# Sequence variants of a minibinder against a Thermoprotei protein phosphatase

The target is a protein phosphatase from Thermoprotei, or possibly one domain of it.

Target sequence: MQSFRWVIKNRLATAPIPRSIQNIRVWKDKGVKAVVILVEDHELAILGGKNRYFKLLENEGLEFFHSPIRDFYIPTIEQCMSIMNWIDKKIIENKPVLIHCYGGLGRTGIIAACYLIYRYGFDPMSAIEKIRSIRPRSIESPTQINFVYMFYEEISRAG

Starting binder: SRARVEAYAERVRRALKAPADREELLQQYVQSMRFFLRHGGGDPRLRRLNLDGLRISQLLFGEDNPRLQEIQRALDA

The predicted pose of the binder on its target:
């Protein structure tokens, strides 16, 4: 529950799904202005459903981007790029971004590692190791690890 | 490492509730492993990750799946 972690101080953070409004207010107190939501609609049942959660975020003045990834799955490259662009835009606007899924480990770990690659020039192993140093047990699945490598190859070819 | 792979596969299997979800997940695993085979450059760490991913896929979808057999043959080569 007290699992808020900066990946990049005052720019990019990760957390598990919030269990209450108090968790969201802790994010605000830490300076978060924008939220990437990686859970599917049914996983938001513990917050009273998708519409209730989005309203809570709006009432607290937080912008959000809902880009669901099914638990135990990886995103597409296109989906990952859309998330990278959204995060980058918020950070350029001086709006620190928090990424969350349900547990804050797999799906969140992938996206956070990809952002380190995308904006900070990390190689895949260094990005994964950075995320794991912040939150142990992140990016456990071989398929999730492979996705981070795939993303690295994709943006290296494009750049 | 074998026990970790099998425990992870069991967690995934318990979470998979609809048959349609199985094909989408299989395709993600296959796509990921095929990408590594084209781009991995012989890195033994990436090969080991693909062996783990293949074992997870076999436990979830069957060792006789044609796409997984193709990947098995490529990793054995």
């Amino acid at each position: 529950m007290q699992s808020f972690r900066w990946v990049i101080k005052n720019r990019l953070a990760t957390a598990p799904i919030p269990r209450s409004i108090q968790n969201i207010r802790v994010w605000k107190d830490k300076g978060v202005k924008a939220v990437v939501i990686l859970v599917e609609d049914h996983e938001l049942a513990i917050l009273g459903g998708k519409n209730r959660y989005f309203k809570l975020l709006e009432n607290e003045g937080l912008e959000f981007f809902h880009s669901p990834i099914r638990d135990f799955y990886i995103p597409t490259i296109e989906q990952c790029m859309s998330i990278m662009n959204w995060i980058d835009k918020k950070i350029i606007e001086n709006k620190p971004v928090l990424i969350h899924c349900y547990g804050g480990l797999g799906r969140t770990g992938i996206i956070a590692a990809c952002y380190l690659i995308y904006r900070y020039g990390f190689d895949p192993m260094s990005a994964i190791e950075k995320i794991r140093s912040i939150r142990p047990r992140s990016i456990e699945s071989p398929t999730q690890i492979n996705f981070v490598y795939m993303f690295y190859e994709e943006i290296s070819r494009a750049g | 490492s074998r026990a970790r792979v099998e425990a992870y596969a069991e967690r995934v299997r318990r979470a998979l509730k609809a048959p349609a979800d199985r094909e989408e997940l299989l395709q993600q695993y296959v796509q990921s492993m095929r990408f590594f085979l084209r781009h991995g450059g012989g890195d033994p760490r990436l090969r080991r990750l693909n062996l783990d991913g293949l074992r997870i896929s076999q436990l979830l979808f069957g060792e006789d799946n044609p796409r997984l057999q193709e990947i098995q043959r490529a990793l054995d080569a």

The structures and binding outcomes here are all computed predictions, with no experimental measurements behind them.

## Round 1: L46M

How does L46M look for binding?

Prediction: Unremarkable, with binding about unchanged.

Leu46, in the binder's third helix, rests against the target's Tyr149, and methionine does the same. Both side chains are hydrophobic and similar in size, which probably makes them interchangeable against this ring. The starting binder remains the reference, the best design so far and the one each new mutation is made on.

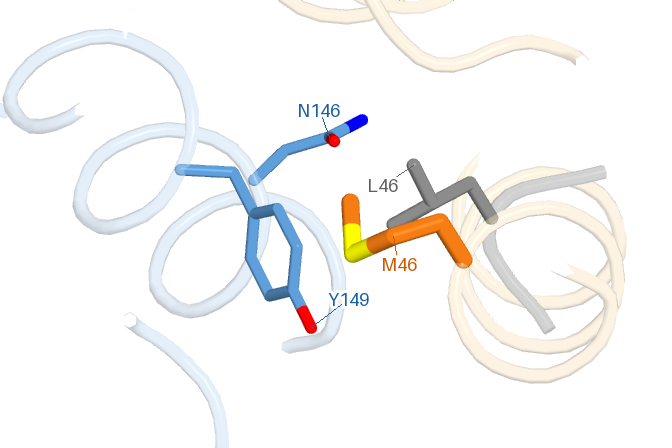
L46M beside target Asn146 and Tyr149, with the old side chain in gray, the new one in orange and target residues in blue. The close-ups each come from a single predicted structure, whose polar contacts are dashed; only those that persist from model to model count as bonds in the text.

## Round 2: D52N

Judge the D52N variant: does binding to the target drop?

Prediction: No, it holds steady.

The binder's Asp52, also in helix 3, lies against target Pro142, while its uncharged counterpart asparagine finds no lasting partner. Elsewhere, binder Arg45 gains a salt bridge to target Glu129, and binder Gln28 loses its packing against target Ile74. Such shifts may offset one another. The mutation is not kept.

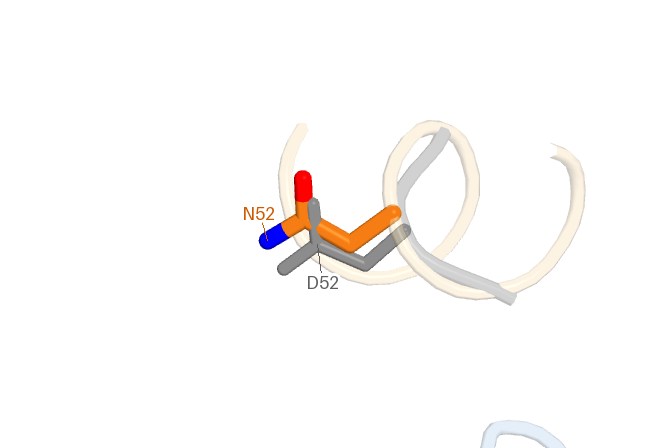
D52N, with the old binder laid onto the new pose and no target residue close enough to be drawn.

## Round 3: L16V

Suppose I'm thinking of ordering the L16V variant. Does it bind better or worse than the reference?

Prediction: Neither, it's about the same.

Position 16 sits in the loop after the binder's first helix. Leucine only grazes the target's Tyr73, as does the shorter valine, so there seems little to gain or lose in this setting. The reference is unchanged.

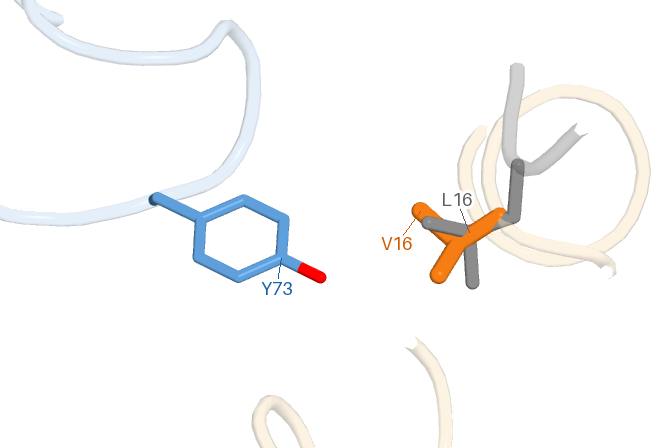
L16V beside target Tyr73.

## Round 4: Y8W

How does Y8W affect the thermodynamic favorability of binding?

Prediction: It goes down.

Tyr8, in the binder's first helix, nestles against Phe72 and Ser141, both in target loops. The tryptophan variant cannot be placed on the target with confidence, so its contacts are unknown. One possibility is that the double ring is too large for a site that accommodates a single one. Tyr8 stays.

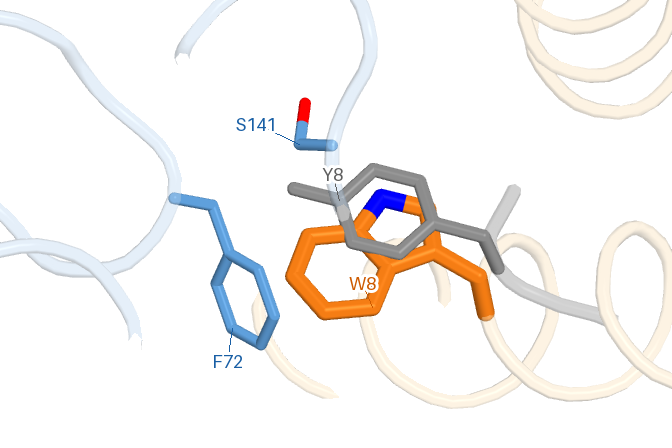
Y8W beside target Phe72 and Ser141.

## Round 5: L49F

Can you tell me whether binding gets worse or better with L49F?

Prediction: Most likely neither.

Leu49, in binder helix 3, touches the target's Pro142 and Ile145. Phenylalanine keeps the Ile145 contact but trades Pro142 for target Met125, and binder Arg45 picks up a salt bridge to target Glu129. Exchanging one hydrophobic partner for another appears to be an even trade, and the reference keeps leucine.

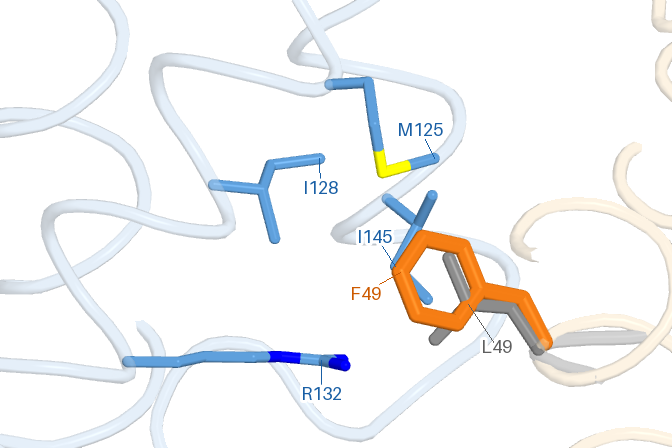
L49F near target Met125, Ile128, Arg132 and Ile145, with the old binder laid onto the new pose.

## Round 6: G53N

Is G53N a neutral change as far as binding goes?

Prediction: Yes, essentially neutral.

Gly53, in binder helix 3, just brushes the target's Pro142. Asparagine makes fuller contact with that proline and hydrogen-bonds to target Thr143. The cost of stripping water from its amide may cancel what these contacts earn. Glycine stays.

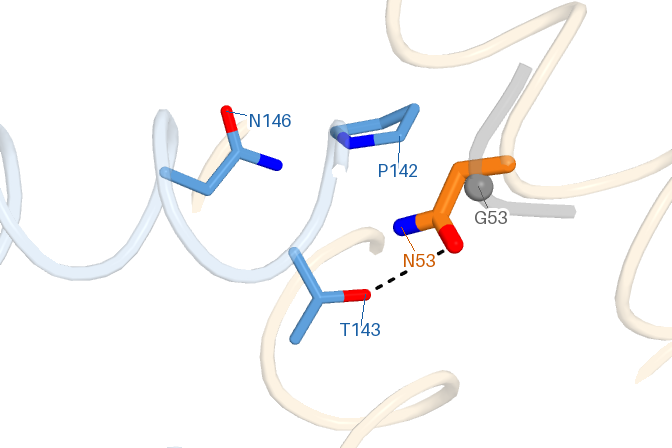
G53N beside target Pro142, Thr143 and Asn146.

## Round 7: S32H

How does binding look with S32H?

Prediction: Poor; it deteriorates.

Ser32, in the binder's second helix, lightly touches the target's Thr143, Asn146 and Met150. No reliable arrangement of the complex emerges with histidine, so contacts cannot explain the loss. A plausible reading is that a ring is too bulky this close to the target helix. The reference keeps serine.

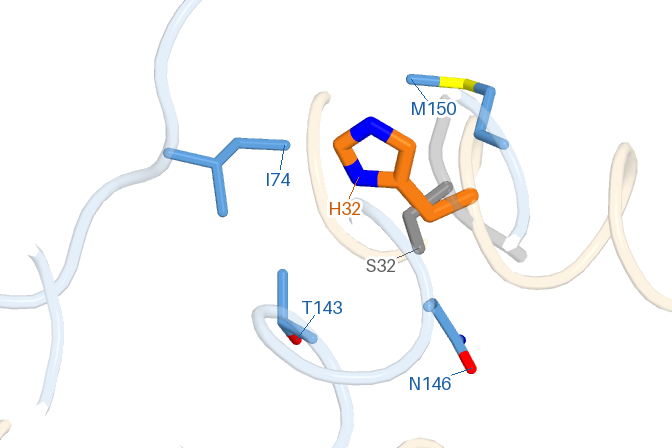
S32H among target Ile74, Thr143, Asn146 and Met150.

## Round 8: G40Y

Judge the G40Y variant: does binding drop?

Prediction: No, it climbs a long way.

Gly40, in the loop between binder helices 2 and 3, has no consistent contact with the target. Tyrosine reaches the target's Tyr149 and Glu153, lying against both and hydrogen-bonding to the glutamate. The gain probably comes from extending the interface with a side chain suited to both neighbors: a ring for the aromatic surface and a hydroxyl for the carboxylate. The G40Y variant becomes the reference.

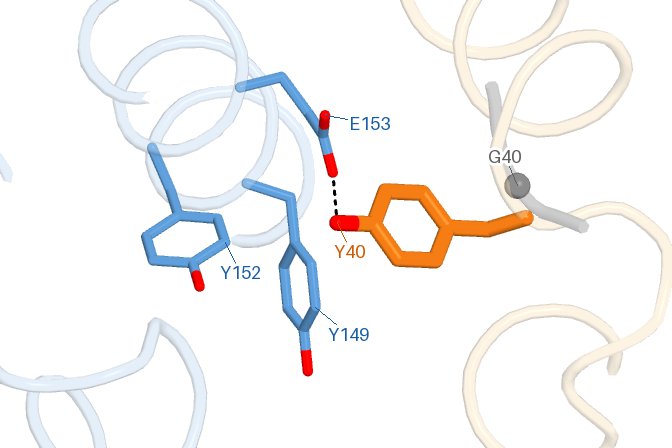
G40Y beside target Tyr149, Tyr152 and Glu153.

## Round 9: M33Y

Before I order the M33Y variant, should I expect it to bind better or worse than the reference?

Prediction: Worse; binding drops.

Met33, in binder helix 2, makes only glancing contact with the target's Asn146, and the same is true of tyrosine. The contacts do not explain this result, though a rigid ring might fit the binder's own fold less well than flexible methionine. The mutation is set aside.

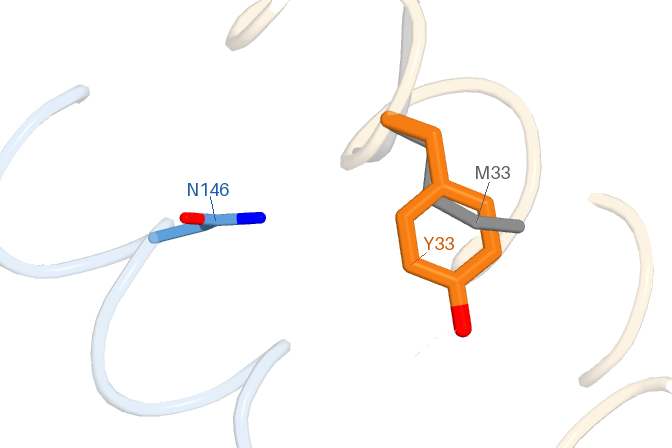
M33Y beside target Asn146.

## Round 10: G53Y

What does G53Y do to the thermodynamic favorability of binding?

Prediction: It goes down sharply.

Where the binder's glycine skims target Pro142, tyrosine presses against both Pro142 and Thr143 and hydrogen-bonds to the latter. However, binder Arg11 loses its salt bridge to target Glu140, and binder Gln28 and Arg45 stop packing against target Ile74 and Met125, respectively.

Asparagine made a similar hydrogen bond without penalty in round 6, so size is the likelier problem: the ring may prop the surfaces apart. Gly53 stays.

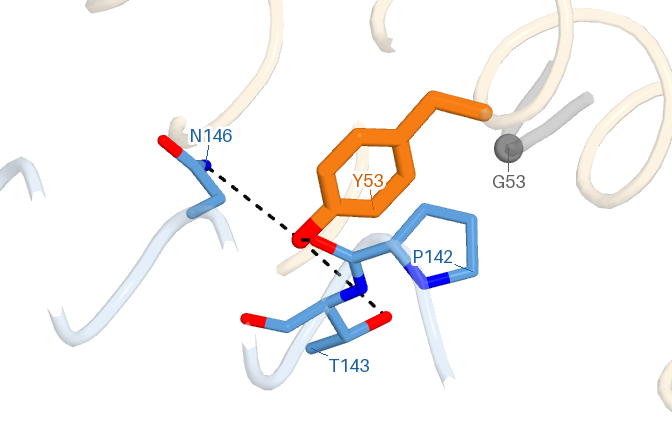
G53Y beside target Pro142, Thr143 and Asn146.

## Round 11: D21Y

Can you tell me whether D21Y makes binding worse or better?

Prediction: Worse, most likely.

Asp21, early in binder helix 2, forms a salt bridge with the target's Arg70 and a backbone hydrogen bond to its Tyr73. Tyrosine retains the backbone bond and leans on the arginine, but has no negative charge to pair with it. The missing salt bridge is the simplest explanation, although several other contacts also shift. The reference keeps aspartate.

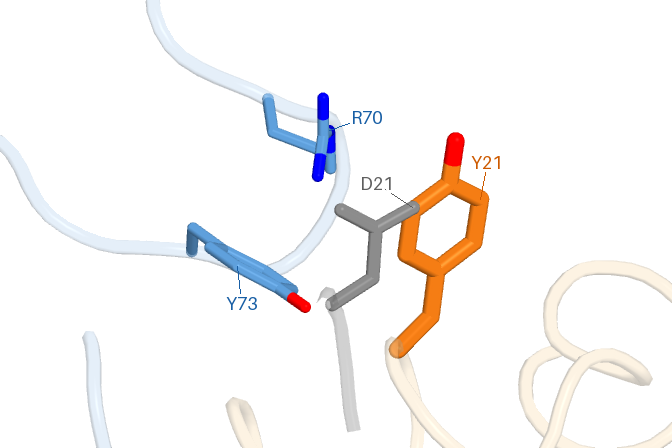
D21Y beside target Arg70 and Tyr73.

## Round 12: D52S

As far as binding goes, is D52S neutral?

Prediction: No, it's strongly detrimental.

In the current reference, binder Asp52 hardly reaches target Pro142, and serine has no stable target contact. Further away, binder Gln28 loses both its packing and its hydrogen bond with target Ile74, while binder Arg4 comes close to the like-charged target Arg137.

Asparagine was tolerated here on the starting binder, so losing the charge or the proline contact seems an incomplete explanation. Serine may instead alter how the whole binder sits. Asp52 stays.

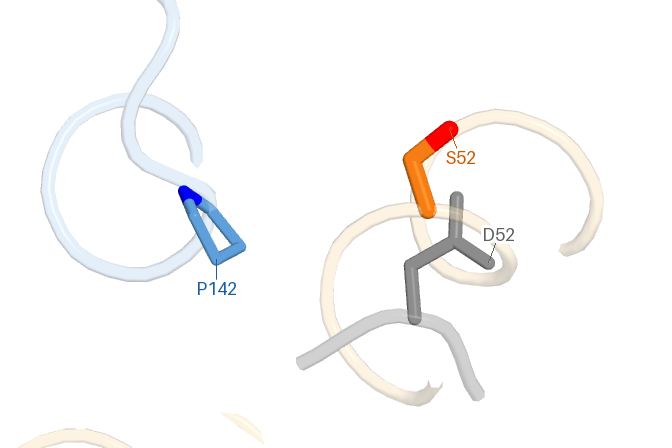
D52S beside target Pro142.

## Round 13: L16V

How does L16V look for binding on the current reference?

Prediction: Promising, as binding improves.

Leucine in this binder loop is only at the fringe of target Tyr73, whereas valine now settles against the ring. Its compact, branched shape may fit the aromatic surface more closely.

The same mutation was neutral in round 3, before the binder carried Tyr40. That residue might subtly change the binder's seating, though the contacts don't show how. L16V joins G40Y in the reference.

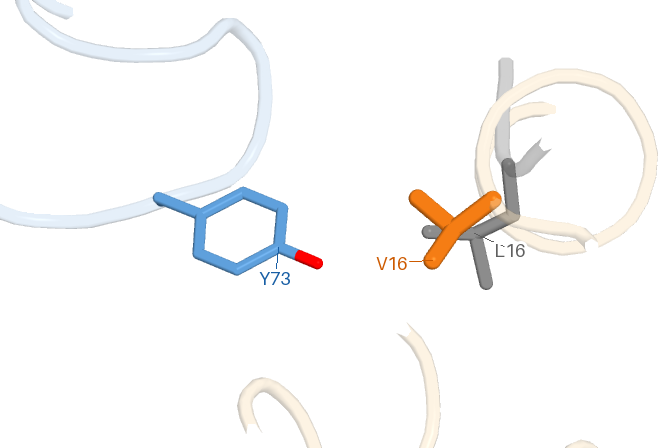
L16V beside target Tyr73.

## Round 14: S32Q

Judge the S32Q variant: does binding to the target fall?

Prediction: Yes, it falls steeply.

In this reference, binder Ser32 sits against target Thr143 and hydrogen-bonds to target Asn146 through both backbone and side chain. Glutamine spreads across the target's Thr143, Asn146 and Met150 and bonds to the threonine's backbone, but both bonds to Asn146 disappear. Together with the histidine result, this suggests a tight space best filled by a small polar residue. Serine is retained.

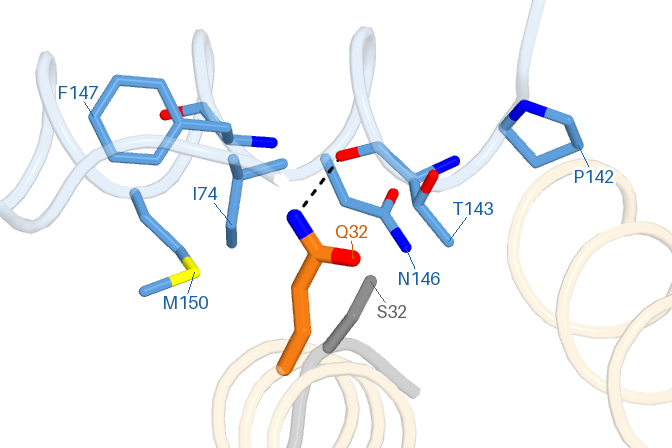
S32Q among target Ile74, Pro142, Thr143, Asn146, Phe147 and Met150.

## Round 15: F35N

I'm weighing an order for the F35N variant. Does it bind better or worse than the reference?

Prediction: Much worse; binding drops heavily.

Phe35, in binder helix 2, covers Tyr149, Met150 and Glu153 on a target helix. Asparagine gives up this packing for a hydrogen bond to target Asn146. The binder's Phe36 and Leu49 pick up contact with target Tyr149, while other interactions are lost. A small amide apparently cannot replace a broad nonpolar ring here, and Phe35 stays.

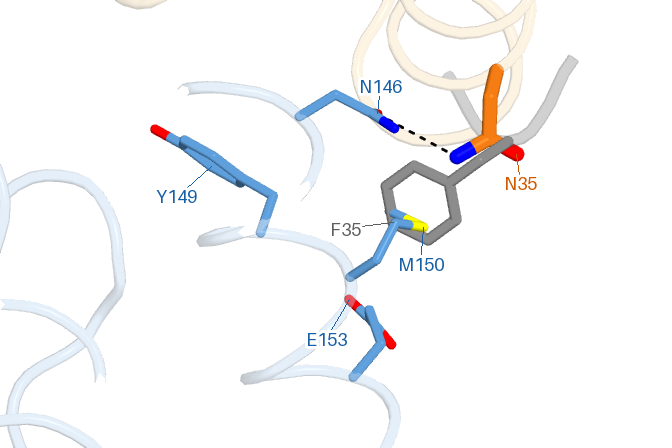
F35N beside target Asn146, Tyr149, Met150 and Glu153.

## Round 16: L46T

How is the thermodynamic favorability of binding affected by L46T?

Prediction: It goes down substantially.

Binder Leu46 reaches target Tyr149, but threonine makes no sustained target contact. Binder Asn50 also loses its hydrogen bond to target Asn146, although binder Phe36 gains contact with both of these target residues. Since methionine was tolerated in round 1, the position probably needs hydrophobic reach that short, polar threonine lacks. The reference keeps leucine.

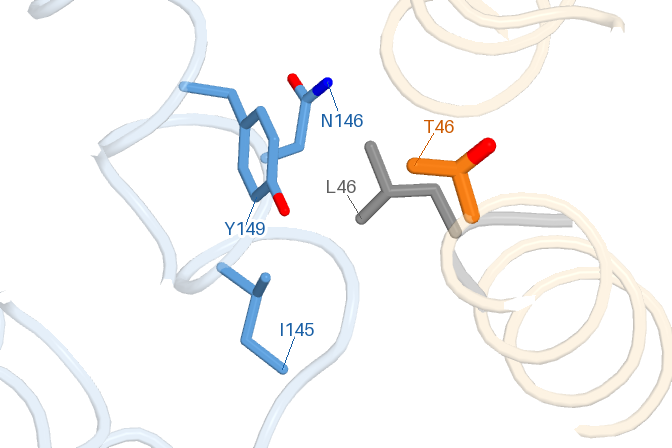
L46T beside target Ile145, Asn146 and Tyr149.

## The best design

The best design of the series carries G40Y and L16V. It is predicted to bind far better than the starting binder, and its interface is modelled with confidence.

Final binder: SRARVEAYAERVRRAVKAPADREELLQQYVQSMRFFLRHYGGDPRLRRLNLDGLRISQLLFGEDNPRLQEIQRALDA

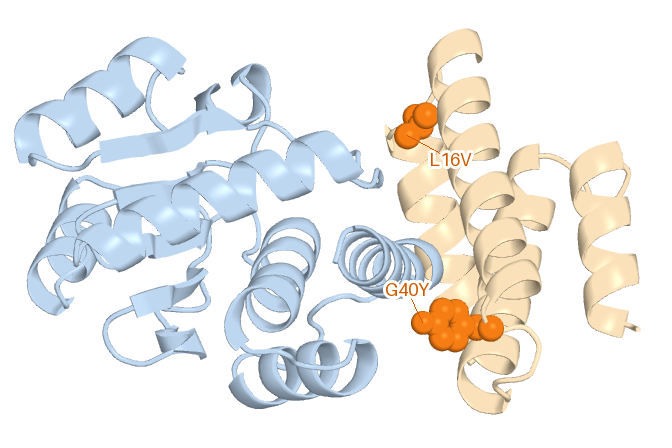
The whole final complex, with the target in pale blue, the binder in pale orange and the side chains changed by L16V and G40Y as orange spheres.

## What this target wants from a binder

The predictions favor aromatic and hydrophobic cover over the target's Tyr149, Met150 and Glu153. On the binder, that means a ring at position 35, leucine or methionine at 46, and a tyrosine at 40 that can also hydrogen-bond to the glutamate.

Around the target loop from Arg70 to Ile74, they favor close packing supported by complementary charges. Binder Tyr8, Arg11, Val12 and Ala15 surround target Phe72, while binder Val16, Glu24, Leu25 and Gln28 meet target Tyr73, with valine's advantage seen only alongside Tyr40. Binder Gln28 also bonds to the backbone of target Ile74. Salt bridges link binder Asp21 to target Arg70 and, elsewhere, binder Arg11 and Arg45 to target Glu140 and Glu129. Of these three charged positions, only 21 is tested by mutation.

Facing the target's Pro142, Thr143 and Asn146, the models prefer modest side chains: serine at binder position 32, and glycine or asparagine at 53. Nearby, binder Asn50 supplies a hydrogen bond, position 49 accepts leucine or phenylalanine, and position 52 accepts aspartate or asparagine.

The predictions argue against bulky residues at binder positions 32 and 53, small polar ones at 35 and 46, tryptophan at 8, tyrosine at 21 or 33, and serine at 52. An added hydrogen bond alone is no guarantee of better predicted binding, and both mutations they favor add contact while leaving the existing interface intact.